Shaping a helical minibinder against an archaeal S1-like domain

How does a small helical protein hold on to a surface where oily and charged side chains lie side by side? It has to cover the nonpolar groups without leaving the charges stranded, away from both water and a partner. That is the problem posed by our target, the S1-like domain of translation initiation factor 1A 2 from Methanosarcina acetivorans. All the structures and binding outcomes here are computational predictions, not measured results.

The target sequence: TRVRTPRKENHEVLATVGSLLGSKRVNLQCMDGVVRMGRIPGSKNKKMWIREGDVVIVTPWEIQDTKADVIWKYT

The starting binder, 75 residues long: MSLDELIESLKRYARRALKNRDDLGGSKANIPKMSARFVKRGRAAGKMSDKKIERLIEKVILIMLDMKRRRAKQQ

The predicted pose of the binder on its target:
Amino acid sequence: TRVRTPRKENHEVLATVGSLLGSKRVNLQCMDGVVRMGRIPGSKNKKMWIREGDVVIVTPWEIQDTKADVIWKYT
Amino acid sequence: MSLDELIESLKRYARRALKNRDDLGGSKANIPKMSARFVKRGRAAGKMSDKKIERLIEKVILIMLDMKRRRAKQQ
Repeated sequence: TRVRTPRKENHEVLATVGSLLGSKRVNLQCMDGVVRMGRIPGSKNKKMWIREGDVVIVTPWEIQDTKADVIWKYT
Repeated sequence: MSLDELIESLKRYARRALKNRDDLGGSKANIPKMSARFVKRGRAAGKMSDKKIERLIEKVILIMLDMKRRRAKQQ
């Protein structure tokens, strides 16, 4: 079975979702070992329903590496 | 993600899973077994192709998703 994997060239990191922080923010336990605060996209065309324990792909922010954008959620 | 990063990520994830083992309710497929196997094998990390690394990452993702689904059924 084939699944999407994090793309190194796009700086993608695999993570699991920890605590939900409200306001479209979540704690992320990233597989590179960094705990990050994740920002969930707010677009009406691309809503993500994120729950604790979900497996996600994130892109860390360039300057503030303790934050990341959630770009993909596995179902 | 390099194989060394993958190995460390598996170890880190395994430690967290072991701390919360009572919450998993007897799952047999888990990350700790994969981490132990990787550590026991030793130096193979430096000689794996990008294709092999991607296949291992896919396998890790599928295991993580299986564990998530099993936890959801227990609730």

At the start, the binder meets the target through helix 3. Its Ile57, Ile61, Leu62, Met64 and Leu65 cover a patch that includes the target's Val3, Thr5, Leu14, Val55 and Tyr74. Around them, binder Glu54 hydrogen-bonds to target Thr5, while binder Glu58 and Lys68 form salt bridges with target Arg2 and Asp54, respectively. Every change is in the binder, and each mutant is built on the running best and compared with it.

1. With arginine in place of Ser9 and methionine in place of Glu58, the mutant ranks far worse than the start. Ser9, in helix 1, has no lasting contact with the target, whereas Glu58 pairs with target Arg2 and lies against Val3 and Thr5. The model cannot place the mutant reliably. Losing the charge pair is a plausible cause, but we cannot separate the two changes.

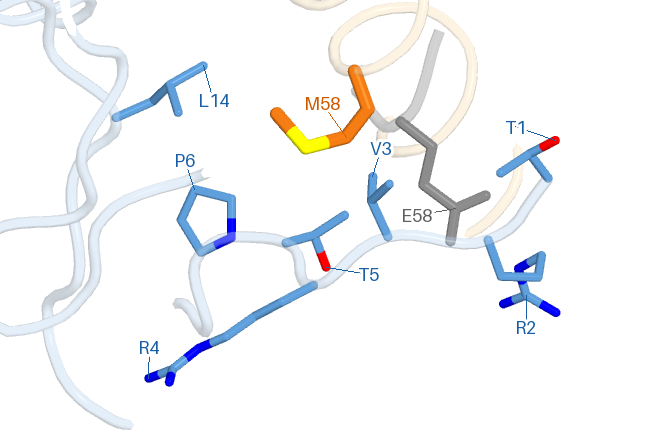
Methionine in place of Glu58, overlaid on the earlier pose, with the old side chain gray, the new one orange and target residues, including Arg2, Val3 and Thr5, blue. The close-ups each come from a single predicted structure, whose polar contacts are dashed; the text goes by what most predictions agree on, which may be fewer bonds.

2. Arginine in place of Glu5, together with isoleucine in place of Glu54, scores far below the start. Binder Glu5, in helix 1, makes no steady contact, while Glu54 touches and hydrogen-bonds to target Thr5. No dependable pose emerges afterwards. A branched, oily side chain may fit poorly beside that threonine, or the charge reversal in helix 1 may be responsible.

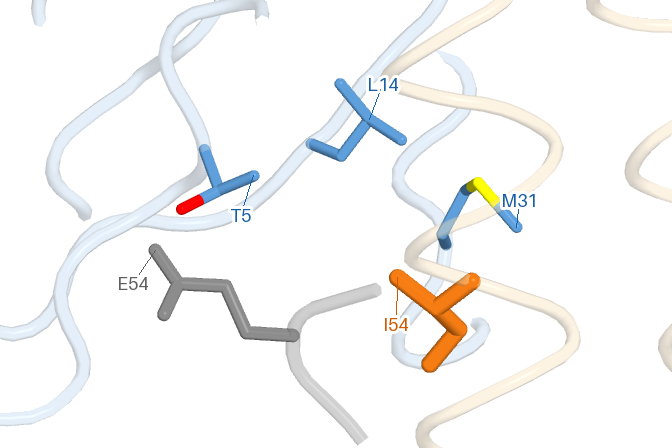
Isoleucine in place of Glu54, overlaid on the earlier pose near target Thr5, Leu14 and Met31.

3. Valine in place of Ile53 is expected to give a stronger binder, and this becomes the running best. Neither side chain at this helix 3 position keeps contact with the target, yet the binder shifts. Its Asp50 gains a salt bridge with target Lys8, and its Leu56 and Ile57 settle on target Met31. Binder Glu54 and Ile57 ease off target Thr5, and binder Arg55 moves away from the like-charged target Arg2. Removing one carbon may act indirectly, through the way the helices fit together.

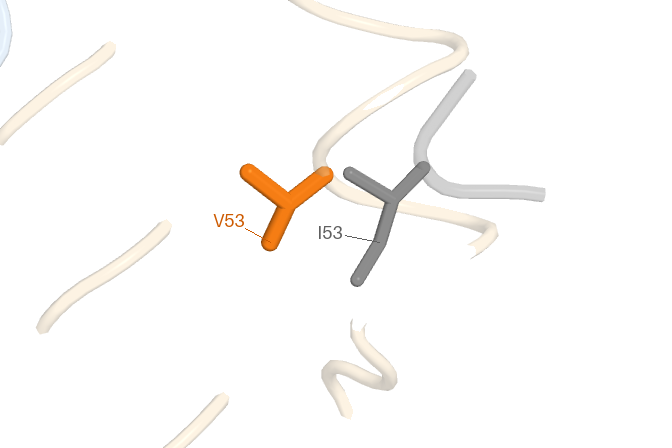
Valine in place of Ile53, with the old binder overlaid on the new pose and no target residue near enough to draw.

4. Tyrosine in place of Asp50 makes the design far less likely to bind, by the model. In the running best, this helix 3 aspartate pairs with Lys8 in a target loop; with tyrosine, the binder's position becomes uncertain. A neutral ring cannot form that salt bridge, which suggests that an acidic partner for the lysine matters.

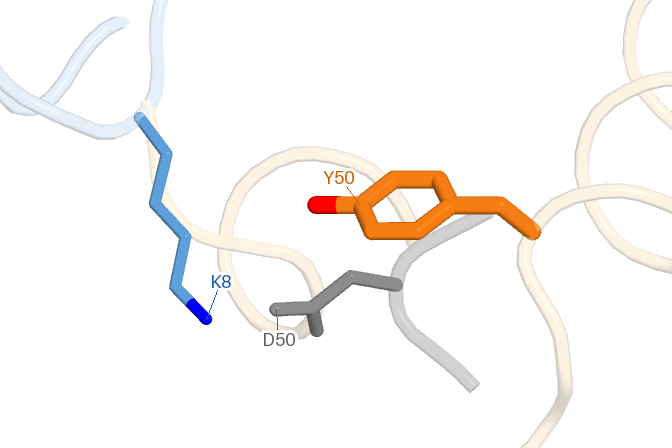
Tyrosine in place of Asp50, overlaid on the earlier pose beside target Lys8.

5. With histidine in place of Leu6, the mutant ranks far worse. This helix 1 position has no steady target contact before or after, but the pose moves. Binder Glu54 and Ile57 return to target Thr5, while binder Asp50 loses target Lys8 and binder Leu56 leaves target Met31. Perhaps a polar ring disturbs the binder's internal packing, undoing much of the earlier shift.

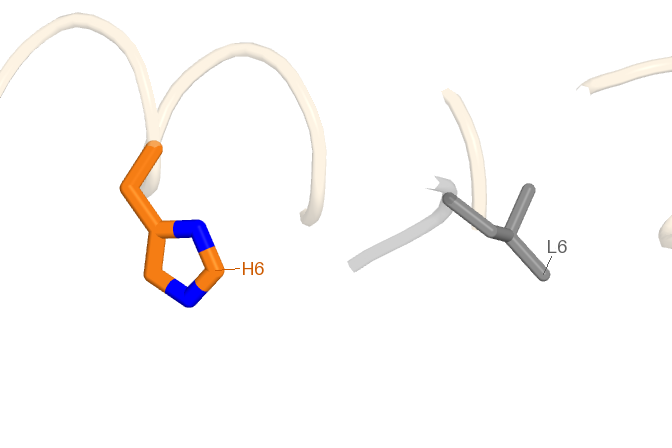
Histidine in place of Leu6, with the old binder overlaid on the new pose and no target residue within drawing range.

6. Phenylalanine in place of Leu65 scores far below the running best. The leucine, in helix 3, rests against the target's Val55 and Tyr74, and the mutant has no trustworthy placement. Both side chains are hydrophobic, so the likely difficulty is shape: a broad, rigid ring may not fit where leucine does.

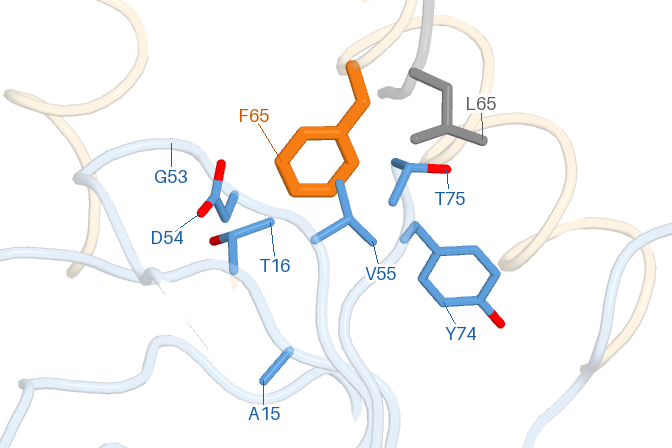
Phenylalanine in place of Leu65, overlaid on the earlier pose among target residues including Val55, Tyr74 and Thr75.

7. The mutant with tyrosine in place of Glu54 is expected to be a far weaker binder. In the running best, the glutamate only grazes target Thr5, and with tyrosine the model finds no convincing pose. So little contact is at stake that the added bulk seems a likelier cause than the missing acid.

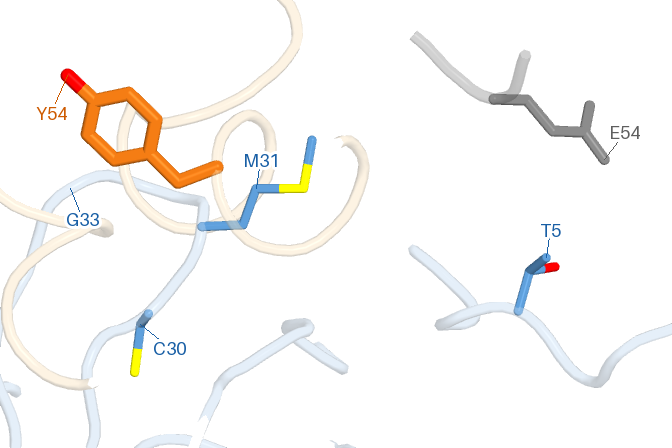
Tyrosine in place of Glu54, overlaid on the earlier pose near target Thr5, Cys30, Met31 and Gly33.

8. Glutamate in place of Ile57, with phenylalanine in place of Leu62, ranks better, and both changes are carried forward. Like the isoleucine, Glu57 lies on target Pro6 and Met31, but it also forms a salt bridge with target Lys8, taking over from binder Asp50. Phe62 rests on target Val3, which the leucine only brushes. Helix 2 gains contacts too: its Lys28 hydrogen-bonds to target Thr16 and Gly53, and its Ala29 meets target Gln29. Glutamate seems well suited, offering a carbon stem to the nonpolar residues and a charged tip to the lysine, although this mutant alone cannot apportion the credit.

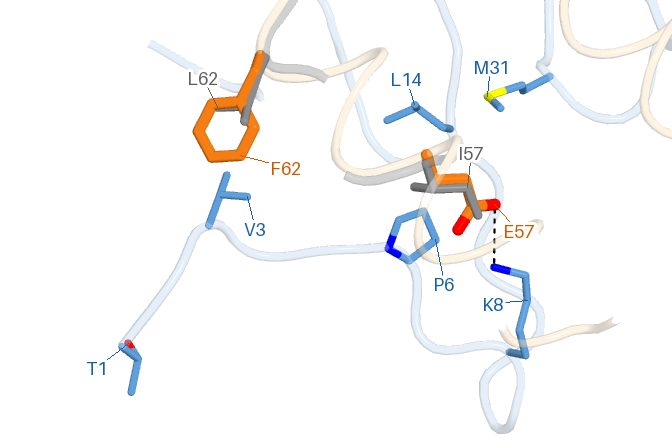
Glutamate in place of Ile57 and phenylalanine in place of Leu62, with target residues including Val3, Pro6, Lys8 and Met31.

9. With alanine in place of Gly25 and leucine back in place of Phe62, the mutant scores above the running best and replaces it. In helix 2, Gly25 skims target Val17, Glu52 and Gly53, whereas Ala25 sits against Glu52. Leu62 keeps the contact with target Val3, and binder Pro32 now reaches target Met31. Alanine adds a methyl group and generally favors a helix more than glycine does, so it may help in either way. Neither change is tested alone, but the ring at position 62 appears dispensable.

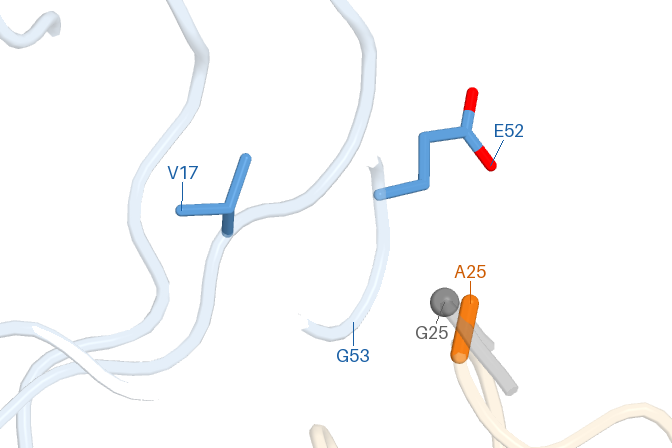
Alanine in place of Gly25, beside target Val17, Glu52 and Gly53.

10. Phenylalanine in place of Lys68 leaves the design far less likely to bind, by the model. The lysine, late in helix 3, lightly touches target Asp54 and Thr75. The ring settles on Thr75, but binder Ala25 loses target Glu52 and binder Lys28 loses its hydrogen bonds to target Thr16 and Gly53. The local gain seems to cost helix 2 its grip, and removing a positive charge near an aspartate may add to the penalty.

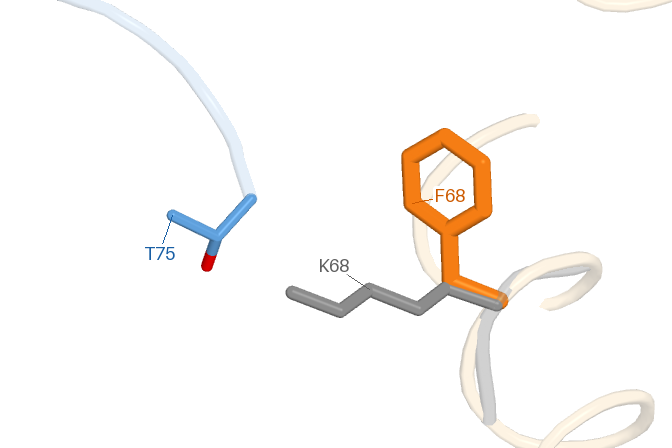
Phenylalanine in place of Lys68 near target Thr75, with the old binder overlaid on the new pose.

11. Serine in place of Lys33 ranks worse. The lysine, in helix 2, lies against Gln29 on a target strand, which serine scarcely reaches. The backbone hydrogen bond between binder Lys28 and target Thr16 also disappears. Lysine's long carbon chain probably supplies packing that a short side chain cannot.

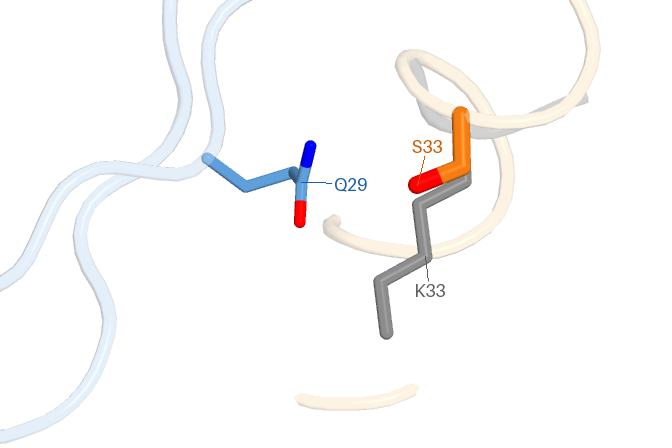
Serine in place of Lys33, next to target Gln29.

12. With isoleucine in place of Pro32, the mutant is expected to be a stronger binder, and it becomes the running best. The proline touches target Gln29 and Met31; isoleucine keeps both and extends to Leu14, Thr16 and Cys30 on the target's strands. Nearby, binder Ala29 meets target Gln29 and binder Ala36 meets target Met31, although binder Val60 loses target Leu14 and Met31. The larger nonpolar side chain probably fills this surface better. It also restores a backbone hydrogen-bond donor, which may steady helix 2.

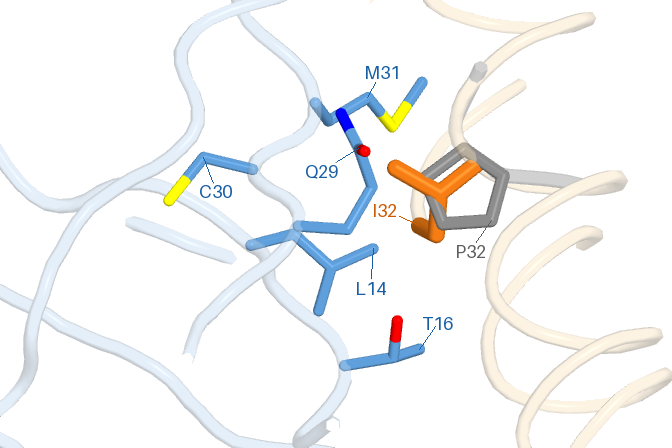
Isoleucine in place of Pro32, with target Leu14, Thr16, Gln29, Cys30 and Met31.

13. Alanine in place of Glu54 scores about level with the running best and is not kept. By now the glutamate again touches and hydrogen-bonds to target Thr5, while alanine has no lasting contact. That bond evidently contributes little here. This suggests that the earlier tyrosine, and possibly the isoleucine, suffer from their own size or shape, though those mutants have different backgrounds.

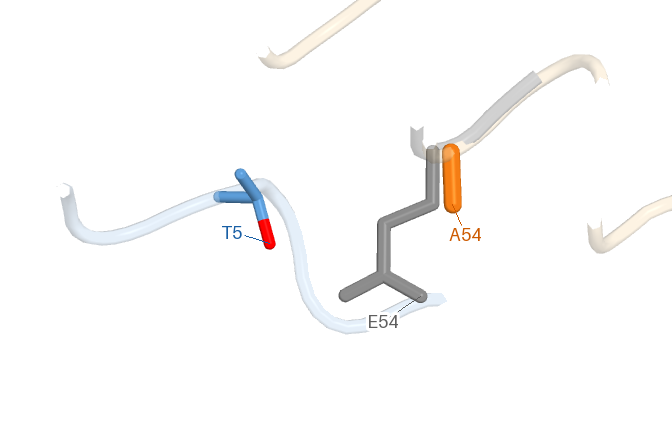
Alanine in place of Glu54, beside target Thr5.

14. Methionine in place of Ile32 ranks about the same, so isoleucine stays. Methionine covers the same target residues and adds Ala15. Meanwhile, binder Glu57 gains target Leu14, but binder Ile61 loses target Thr5 and binder Leu65 loses target Tyr74. These gains and losses may cancel, and the site seems to accept either sizeable nonpolar side chain.

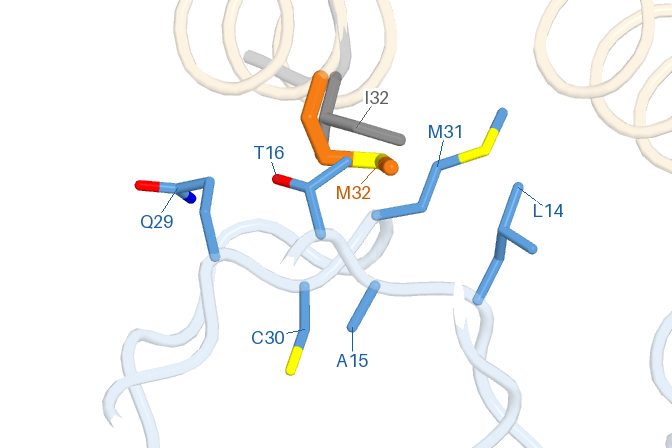
Methionine in place of Ile32, with target Leu14, Ala15, Thr16, Gln29, Cys30 and Met31.

15. With leucine in place of Lys28, the design is about as likely to bind, by the model, and the lysine is retained. Both side chains lie against target Thr16 and Gly53, but leucine gives up the hydrogen bond to the Gly53 backbone. Binder Lys68 now bonds to that backbone, and binder Met64 and Leu65 gain contact with target Leu14 and Val55, respectively. Packing may be the main job of position 28, or these other contacts may compensate.

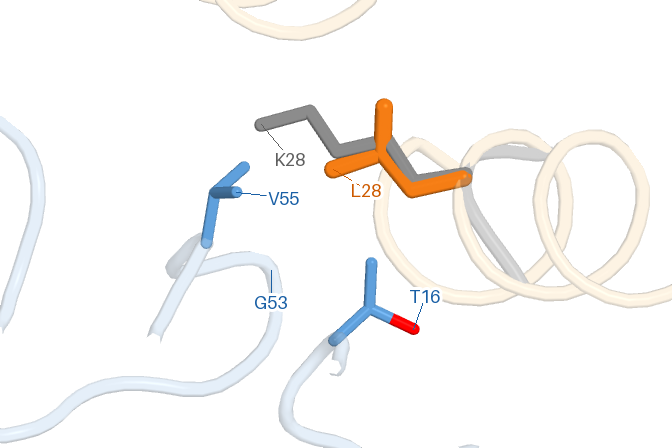
Leucine in place of Lys28, near target Thr16, Gly53 and Val55.

16. Leucine in place of Ala25, combined with tyrosine in place of Lys33, scores far below the running best. The old residues rest on target Glu52 and Gln29, respectively, and neither replacement holds a steady contact. The binder shifts, bringing its Met1 and Glu5 onto target Met31 and Asp32 and pulling its Lys28 off target Thr16 and Gly53. Extra bulk may keep helix 2 from lying flat, though either change could be responsible.

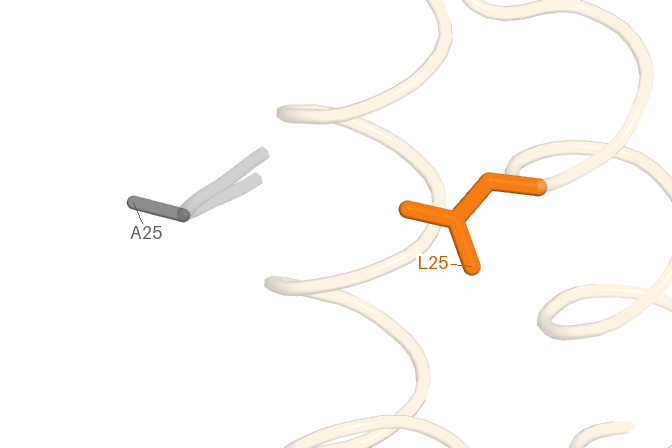
Leucine in place of Ala25, with the old binder overlaid on the new pose and no target residue close enough to show.

The best design overall is mutant 12, which ranks far better than the start and has a confidently predicted interface. It carries alanine in place of Gly25, isoleucine in place of Pro32, valine in place of Ile53 and glutamate in place of Ile57.

Its sequence: MSLDELIESLKRYARRALKNRDDLAGSKANIIKMSARFVKRGRAAGKMSDKKVERLEEKVILIMLDMKRRRAKQQ

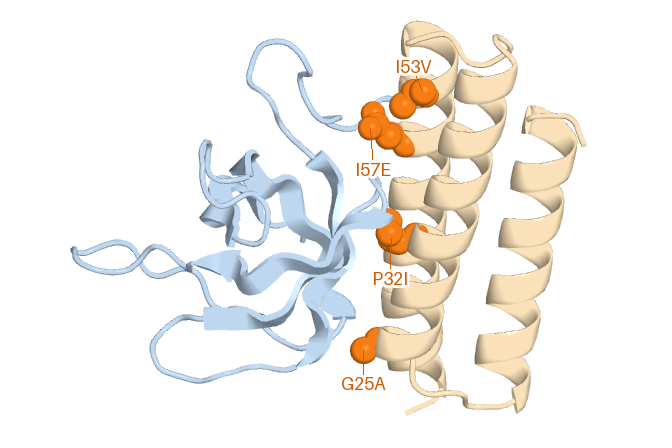
The whole final complex, with the target pale blue, the binder pale orange and the side chains that differ from the start as orange spheres.

So what does this target want? The predictions favor two helices sharing a nonpolar surface around the target's Leu14 and Met31. On binder helix 2, that means isoleucine or methionine at 32, a small residue such as alanine at 25, lysine or leucine at 28, and the reach of lysine at 33. On helix 3, the favored design has Leu56 on target Met31, and Ile61, Leu62, Met64 and Leu65 across the patch that includes target Val3, Leu14, Val55 and Tyr74. It also gives target Lys8 an acidic partner, binder Glu57, and has valine at binder position 53, away from direct contact.

At binder position 54, the predictions accept glutamate or alanine. They argue against aromatic replacements at 50, 54, 65 and 68, serine at 33, and histidine at 6, even though that last position makes no steady contact. With less certainty, because the changes come in pairs, they also favor keeping Glu58 and avoiding added bulk at 25 and 33.